# Exploring a minibinder against a bacterial azoreductase

The target is a bacterial FMN-dependent NADH-azoreductase.

Target sequence: MNLLSIDVSPRGERSRSRRVAAHLVHNLAALHGATVVRRDLAQDPPPHLDATFLDAYSTVPQERTAQQNTALQYSDTLVDEFLAADTIVISTPMWNFNVPSTLKSWIDHIVRLGRTVNTTAGGFEGLVAAKKMYVVIASGDTYSHGPLALYDAVTPSLRAAFSFISLHDLEFIRVEGTNQPRTRDSAVTDAITGIDQRLRRQGAESPAPAPA

Starting minibinder sequence: DAAREREYRRAAVRNFIYWLLKLFKKGKLPEALADFAEKGDNEEKAKMAEELFEKAKGGDIDAVLDEMSDEELALFKEIFREFNKSYTEWRSR

Co-folded model of the target and the binder:
């Protein structure tokens, strides 16, 4: 298993999303044997796209200037990491109902014309080979169900971006109620229990469908 | 224009070759091709994908791509799209 582990929270070891994702990564590696590549978007935030990048992006490779090729080098590194992975684990908080800006910038760098998506006469075509993505989402309140469910912009944004590049196998793992007195002390443990139950079911189902 | 279209098709087929090579390295390629062959009318497409893999496993992917006609690139791009959909459905079960 080639596993790409992407961490977003700036809170380091105190991050609930990082702690739950670390458990998932450890168990996936133990179950399947994994080479783990790590990307920390808090320590190494992707730059925002600019006009030079967009001009290089839309130019066929053989027509690019040296400056345009240089403008794409950081994005090419991220695309190479992404394409090399067969499993991706993203750990992120929910900020203002959506992904943090550093995760959005990472997405902007990997949606690449001529690498992960092409144009067609009728629109667009995703180029990403099948892979599994886990997204660990930490939130102060509960957004998976109940009265706040309609405020979740994280899951529809990620489904839209990744389905555009032909990645459809997304599993969301929620760490919810982290700011609620009743649930804040159990939120991580409850998410970990859910991961362990999910991985037990996968182990029982594996021989007839494509194993991980 | 025609050069831009060829570059996009070449990129799709490069990603397909890279994926076939990764599946082979993991010992999963025979299983994945067999499942694809059994779904719909994909027996010939699965055979073509295997032949593409055999040409490319020597390690010079760019040489394989450069020898392909625009028609061959278009055909393998469509095989890649169909294989990717079939594989995603199979793995999700």
């Amino acid at each position: 298993m080639n596993l790409l582990s992407i961490d977003v929270s700036p809170r380091g070891e105190r991050s609930r999303s990082r702690r739950v994702a670390a458990h998932l990564v450890h168990n996936l590696a133990a179950l399947h044997g994994a080479t783990v590549v790590r990307r920390d978007l808090a320590q190494d935030p992707p730059p925002h796209l600019d006009a030079t990048f967009l001009d290089a992006y839309s130019t066929v490779p053989q027509e690019r200037t040296a400056q345009q090729n240089t403008a794409l080098q950081y994005s090419d590194t991220l695309v190479d990491e992404f394409l090399a992975a067969d499993t991706i684990v993203i750990s992120t908080p929910m900020w203002n109902f959506n992904v943090p800006s550093t995760l959005k910038s990472w997405i902007d760098h990997i949606v690449r014309l001529g690498r992960t998506v092409n144009t067609t006469a009728g629109g667009f075509e995703g180029l990403v080979a099948a892979k599994k993505m886990y997204v660990v989402i930490a939130s102060g309140d509960t957004y998976s169900h109940g009265p706040l469910a309609l405020y979740d912009a994280v899951t529809p944004s990620l489904r839209a971006a990744f389905s555009f590049i032909s990645l459809h196998d997304l599993e969301f793992i929620r760490v919810e109620g982290t700011n609620q007195p009743r649930t804040r002390d159990s939120a991580v443990t409850d998410a970990i229990t859910g991961i362990d139950q999910r991985l037990r079911r996968q182990g029982a189902e594996s021989p007839a469908p494509a194993p991980a | 224009d025609a050069a831009r279209e060829r570059e996009y098709r070449r990129a799709a087929v490069r990603n397909f070759i890279y994926w076939l090579l990764k599946l082979f390295k993991k010992g999963k390629l025979p299983e994945a091709l067999a499942d694809f062959a059994e779904k719909g009318d994909n027996e010939e497409k699965a055979k073509m994908a295997e032949e593409l893999f055999e040409k490319a496993k020597g390690g010079d992917i760019d040489a394989v791509l450069d020898e392909m006609s625009d028609e061959e690139l278009a055909l393998f791009k469509e095989i890649f799209r169909e294989f990717n959909k079939s594989y995603t459905e199979w793995r999700s079960r």

Every structure and outcome here is computed rather than measured, with each effect judged by comparing predicted interfaces.

## Along binder helices 1 and 5

The first trial, K26Q+T88S, changes binder K26, which forms a salt bridge with target D86, and binder T88, which only grazes target A130. Does the variant still hold onto the target as well as before? Yes, and it is predicted to hold on better.

Q26 hydrogen-bonds to target D86, while S88 still just brushes target A130. A neutral polar partner seems sufficient for the aspartate, but these contacts do not explain the gain, and neither substitution can take the credit alone. This variant becomes the template, the best design so far, on which new substitutions are made and judged.

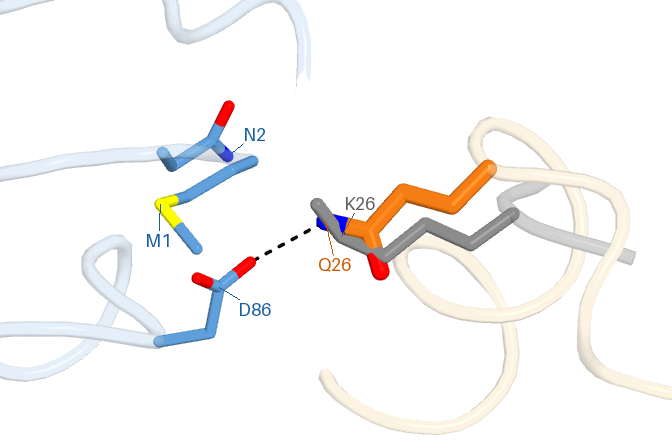
K26Q beside target M1, N2 and D86, with the old side chain in gray, the new one in orange and target residues in blue. Dashes in these pictures mark polar contacts in a single prediction; the text goes by what most predictions agree on, which may be fewer bonds.

Binder N15 hydrogen-bonds to the backbone of target R115 and L127. What does N15R do to the bound state? The predicted complex is greatly destabilised, and the binder has no reliable pose. Backbone hydrogen bonds demand precise distances and angles, which the much longer arginine probably cannot reproduce. The template keeps N15.

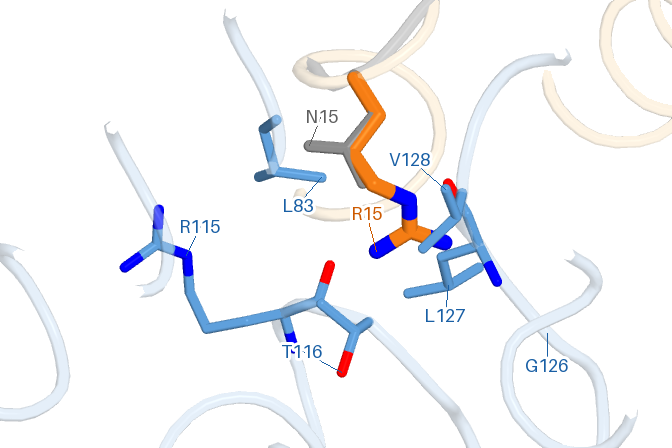
N15R laid onto the earlier design's pose, near target R115, T116 and L127.

Binder K77 forms a salt bridge with target E125, and binder Y87 rests against target A130. Does K77H+Y87F weaken or strengthen the grip? It weakens the predicted grip and is dropped. Neither new side chain can be placed with confidence. Histidine is shorter than lysine and mostly uncharged, so a lost salt bridge is plausible, although the missing tyrosine hydroxyl could also matter.

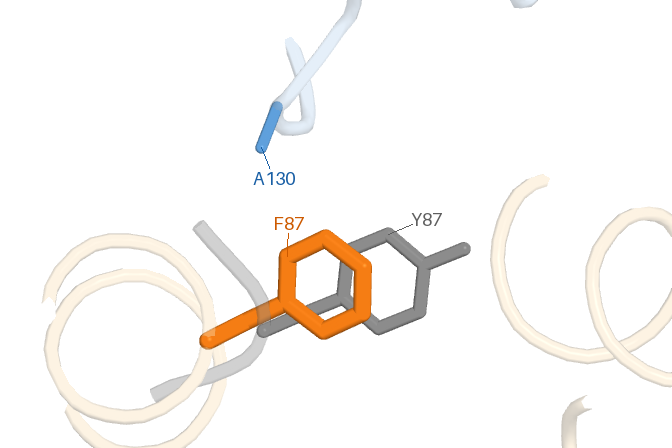
Y87F next to target A130.

Binder E7 lies against target Q62 and hydrogen-bonds to it, while binder K22 bonds to the backbone of target A85, near the like charge of target K131. Does E7R+K22T favour or disfavour binding? It strongly disfavours predicted binding and is set aside. The pose is too uncertain to show why: reversing the charge at position 7, shortening the reach at position 22, or both could be responsible.

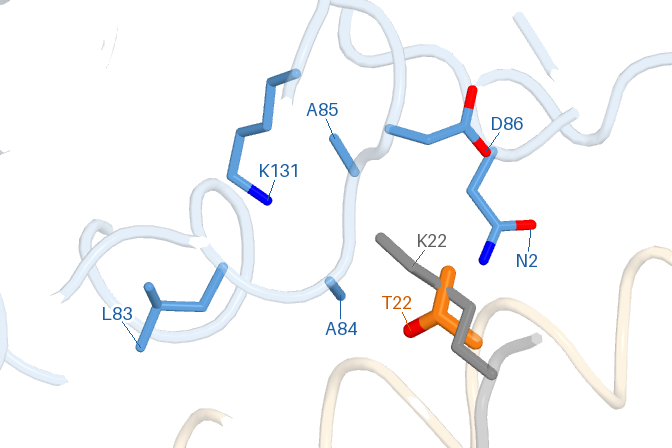
K22T among target L83, A84, A85, D86 and K131.

Binder Y8 sits against target L113, G114 and N118, and its backbone hydrogen-bonds to that asparagine. Binder R14 has no lasting target contact. Does Y8R+R14P hold on as well as the template? No, it is predicted to hold on far less well, and it is discarded.

No dependable pose emerges. Arginine removes an aromatic packing surface, and proline, which lacks a backbone NH, may distort helix 1. Either could account for the loss.

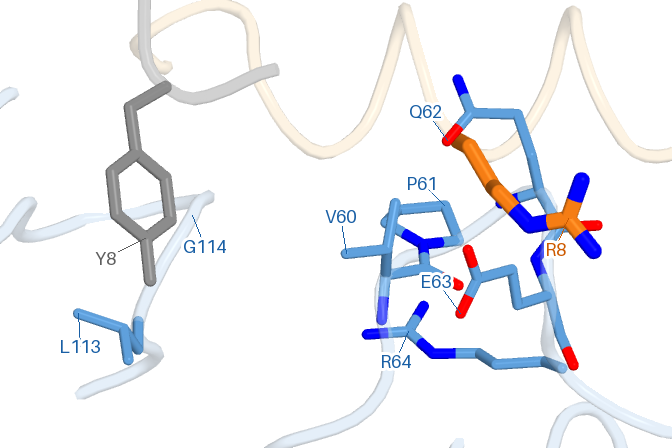
Y8R laid onto the earlier design's pose, near target V60, P61, L113 and G114.

Binder K77 pairs with target E125. Binder R91 hydrogen-bonds to target T87 and the backbone of target D86, and leans on target K131 and K132. How does K77I+R91K affect the bound state? It destabilises the modelled complex, so the template stands.

The new side chains have no clear placement. Isoleucine cannot form a salt bridge, and lysine offers fewer hydrogen-bonding options than arginine. Both variants lacking K77 fare worse, which hints that its charge helps, but each carries a second substitution.

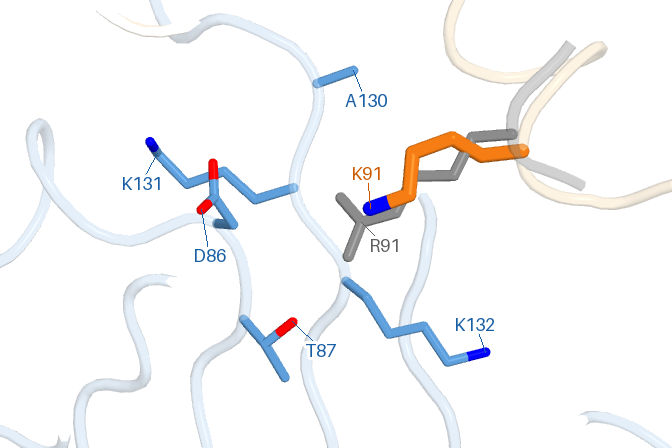
R91K near target D86, T87, K131 and K132.

## The middle of helix 1 and neighbouring helix 5

N15K puts a lysine where the binder's asparagine links the backbone of target R115 and L127. Does this loosen or tighten the grip? The predicted grip is much looser, with no trustworthy pose, and N15 stays. Lysine can donate hydrogen bonds, but it probably overshoots these partners and brings a charge that is costly to bury.

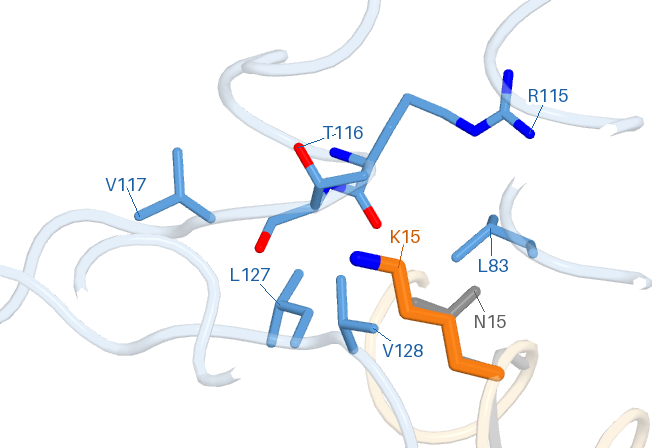
N15K laid onto the earlier design's pose, near target R115, V117 and L127.

Is binding favoured by N15I, which offers the same target backbone groups a compact, nonpolar side chain? No, it is heavily disfavoured in the prediction, and the template is unchanged. The pose is again unresolved. Isoleucine is near asparagine in length, but its side chain cannot hydrogen-bond, suggesting that a short reach alone is not enough.

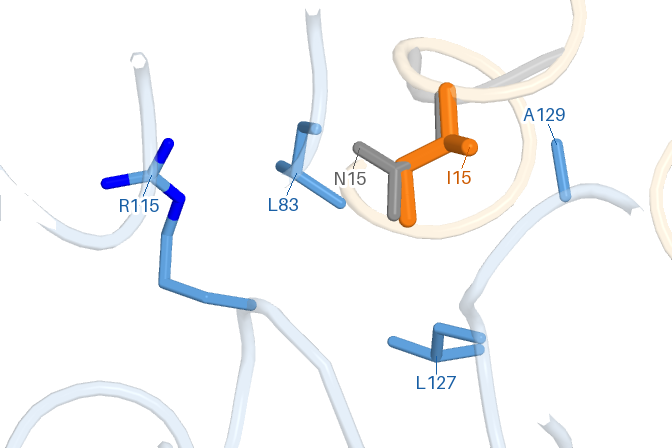
N15I laid onto the earlier design's pose, near target L83, R115, L127 and A129.

Y87M replaces the binder ring that rests on target A130. Does this variant keep its hold? It is predicted to hold on less well, so Y87 remains. M87 only skims the alanine. Although methionine is hydrophobic, its flexible chain may not settle firmly against such a small surface.

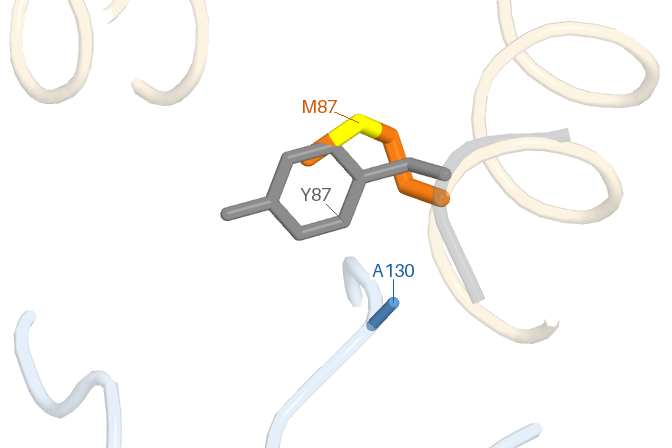
Y87M next to target A130.

Binder R81, on helix 5, makes no steady contact with the target. What is the impact of R81L on the bound state? The modelled complex is stabilised, and R81L joins the template.

L81 lightly touches target E125 and G126. Binder K77 now packs against target E125 as well as pairing with its charge, while binder F80 loses contact with target A129. Removing a nearby positive charge may help K77 settle, though the leucine's own contacts explain little.

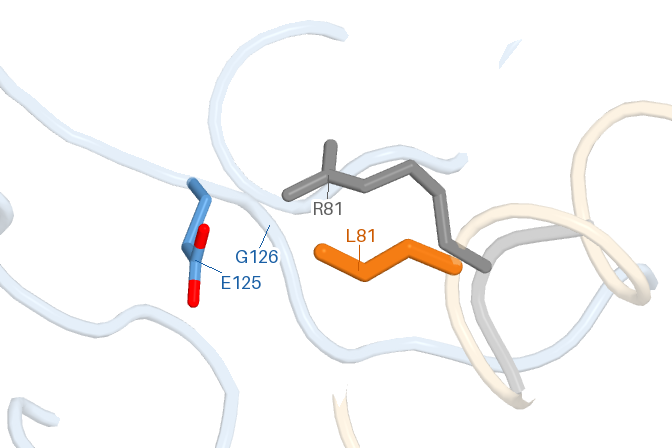
R81L beside target E125 and G126.

N15Q keeps the binder amide that bonds to the backbone of target R115 and L127, but moves it one carbon farther out. Does that weaken or strengthen the grip? It sharply weakens the predicted grip and is not kept. Even this conservative substitution leaves the pose uncertain. Taken with arginine, lysine and isoleucine, it suggests that the site needs both asparagine's polar group and its exact length.

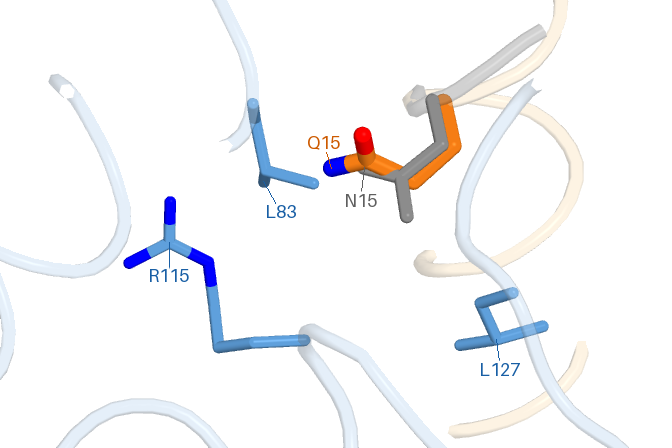
N15Q near target L83, R115 and L127.

## The start of helix 1

Binder E7 touches target P61 and Q62, with a hydrogen bond to the latter. Does E7W favour or disfavour binding? It strongly favours predicted binding and becomes part of the template.

W7 gives up the hydrogen bond and spreads across target S58, T59, V60 and P61, as well as target L113 and G114 on a second loop. The broad indole ring probably buries nonpolar surface that glutamate cannot cover. The gain comes despite binder E78 now lying near the like charge of target E125.

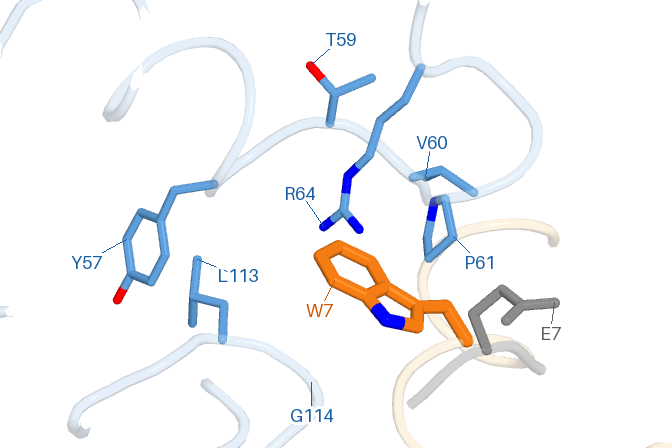
E7W among target T59, V60, P61, L113 and G114.

With binder W7 spanning those two target loops, does the W7R variant hold on equally well? No, its computed hold is far weaker, and W7 stays.

R7 packs only against target V60, and binder R4 loses both its contact with that valine and its hydrogen bond to the backbone of target S58. Binder R91 gains a bond to the backbone of target D86, and binder E78 is no longer close to target E125, but these do not compensate. The patch appears to need a broad, flat surface more than a long side chain.

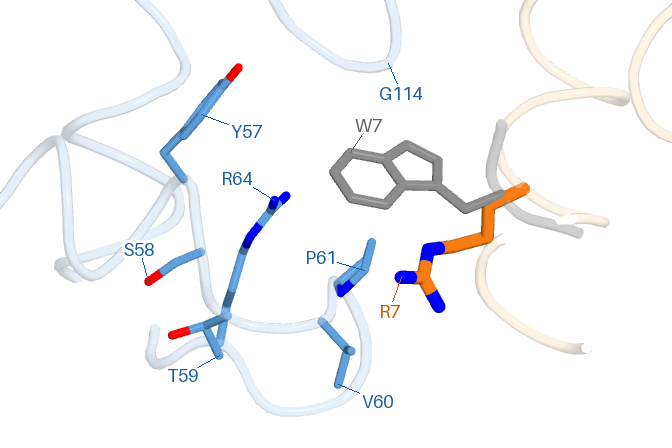
W7R near target S58, T59, V60, P61 and G114.

## Across helices 5, 3 and 1

Binder Y87 lies against target A130. How does Y87V alter the bound state? Its predicted stability is essentially unaltered, and the template keeps tyrosine. V87 still packs against the alanine. Since methionine largely loses that contact and fares worse, firm packing probably matters more here than an aromatic ring.

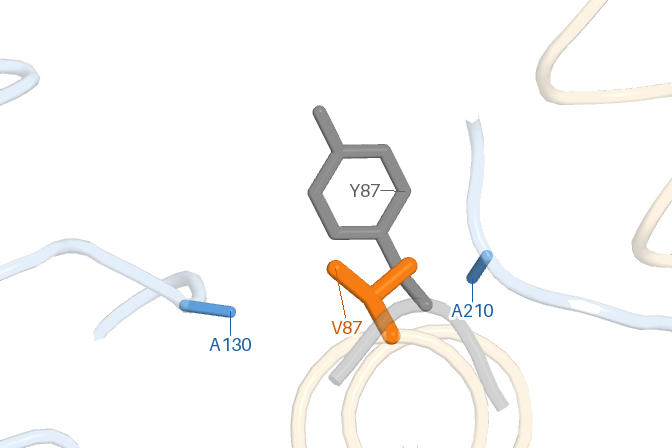
Y87V with target A130 and A210.

Binder A49 sits on helix 3, with no lasting target contact. Does A49I weaken or strengthen the grip? Neither: the predicted grip is about the same, and A49 is retained. I49 also stays clear of the target, which likely explains the result. Elsewhere, binder F80 regains target A129 while binder W19 loses target A130.

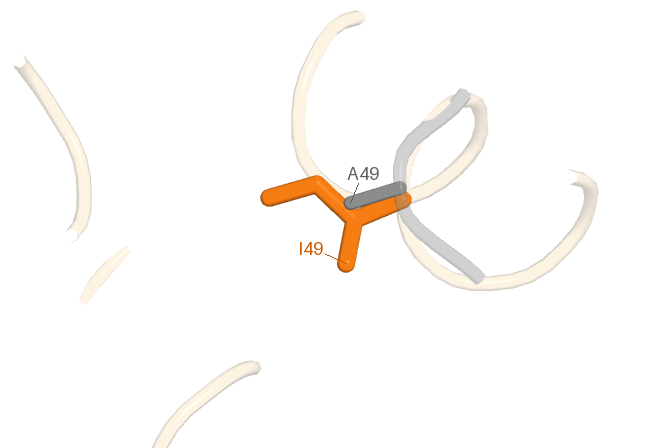
A49I, with no target residue close enough to be drawn.

Binder W7 covers the two target loops, while binder K22 now bonds to the backbone of target L83 and A84 and forms a salt bridge with target D86, still near target K131. Does W7R+K22T help or hinder binding? It is predicted to hinder binding greatly, and neither substitution is kept.

R7 reaches only target V60 and P61, and T22 scarcely meets target N2, A84 and D86. Binder R4 and Y18 lose their target contacts, although binder Q26 and F80 gain some packing. W7R alone already causes a large predicted loss, so the cost of K22T, if any, is unknown.

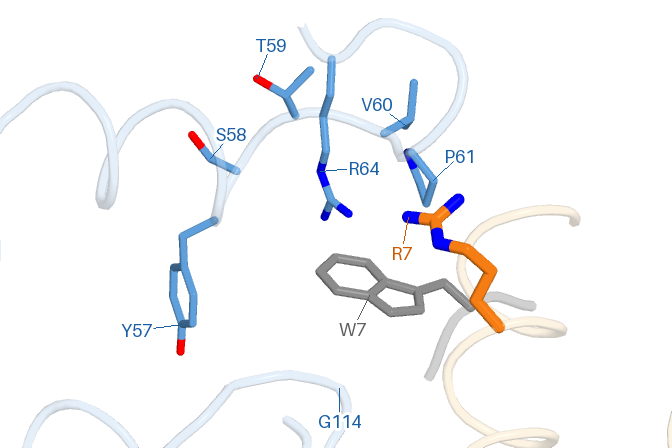
W7R from the paired substitution, near target S58, V60, P61 and G114.

## The edge around target D86

Binder Q26 hydrogen-bonds to target D86. Does the Q26H variant still hold on as well as before? Yes, about as well in the prediction, and the template keeps Q26. H26 bonds to the same aspartate, and binder F80 picks up target A129. The two polar side chains seem able to do the same job.

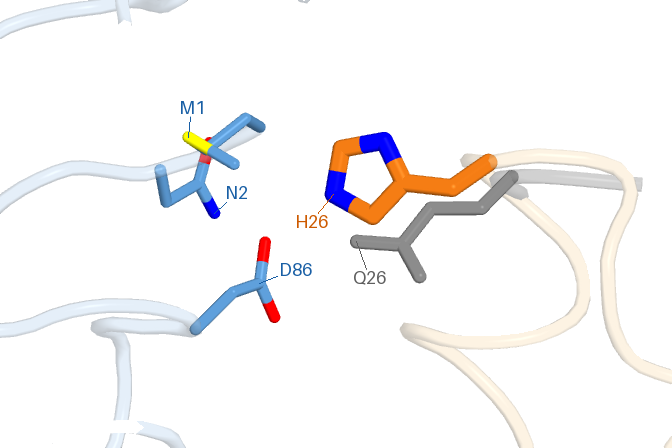
Q26H beside target M1, N2 and D86.

Binder K22 reaches the backbone of target L83 and A84 and pairs with target D86, close to the positive target K131. What effect does K22H have on the bound state? The modelled complex is about as stable as before, so K22 stays.

H22 packs against target N2 and D86 and hydrogen-bonds to the aspartate, while binder Q26 switches to the backbone of target M1. Binder Y18 and W19 lose some packing, and binder F80 and R91 gain some. These exchanges plausibly cancel out.

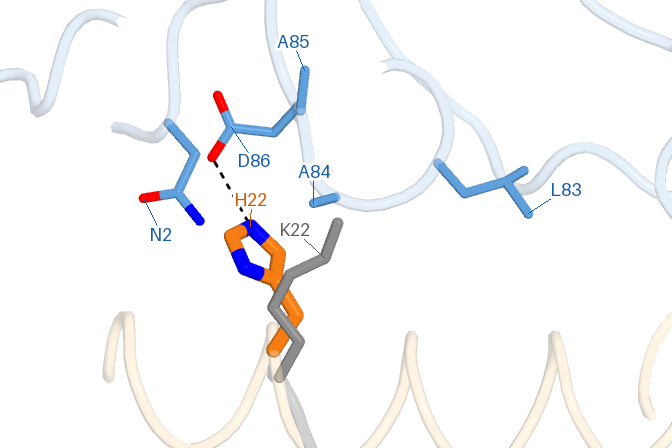
K22H among target N2, L83, A84 and D86.

## The interface as a whole

The best design carries E7W+K26Q+R81L+T88S. Its interface is modelled with confidence, and it is predicted to bind far better than the starting design.

Final sequence: DAARERWYRRAAVRNFIYWLLKLFKQGKLPEALADFAEKGDNEEKAKMAEELFEKAKGGDIDAVLDEMSDEELALFKEIFLEFNKSYSEWRSR

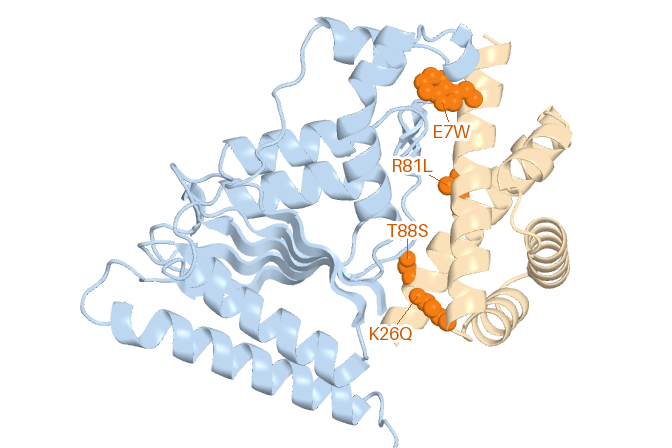
The final complex, with the target in pale blue, the binder in pale orange and side chains that differ from the start as orange spheres.

The predictions favour two anchors on binder helix 1: a broad aromatic side chain at position 7, covering the target loops around V60 and L113, and asparagine at position 15, bonding to the backbone of target R115 and L127. Binder R4, Y8, A11, Y18 and W19 add surrounding contacts, though none is tested alone. Near target D86, hydrogen-bond donors appear sufficient, with lysine or histidine at binder position 22 and glutamine or histidine at 26.

On helix 5, the predictions favour leucine over arginine at 81, tyrosine or valine at 87 to pack against target A130, and probably lysine at 77 opposite target E125. Binder F80 rests on target L127 and binder N84 bonds to the backbone of target V128 and A130, but neither is varied.

The predictions argue against replacing N15, even with glutamine, and against a charged side chain at position 7 or methionine at 87. Proline within helix 1 and the loss of Y8 also call for caution, although they are only tested together.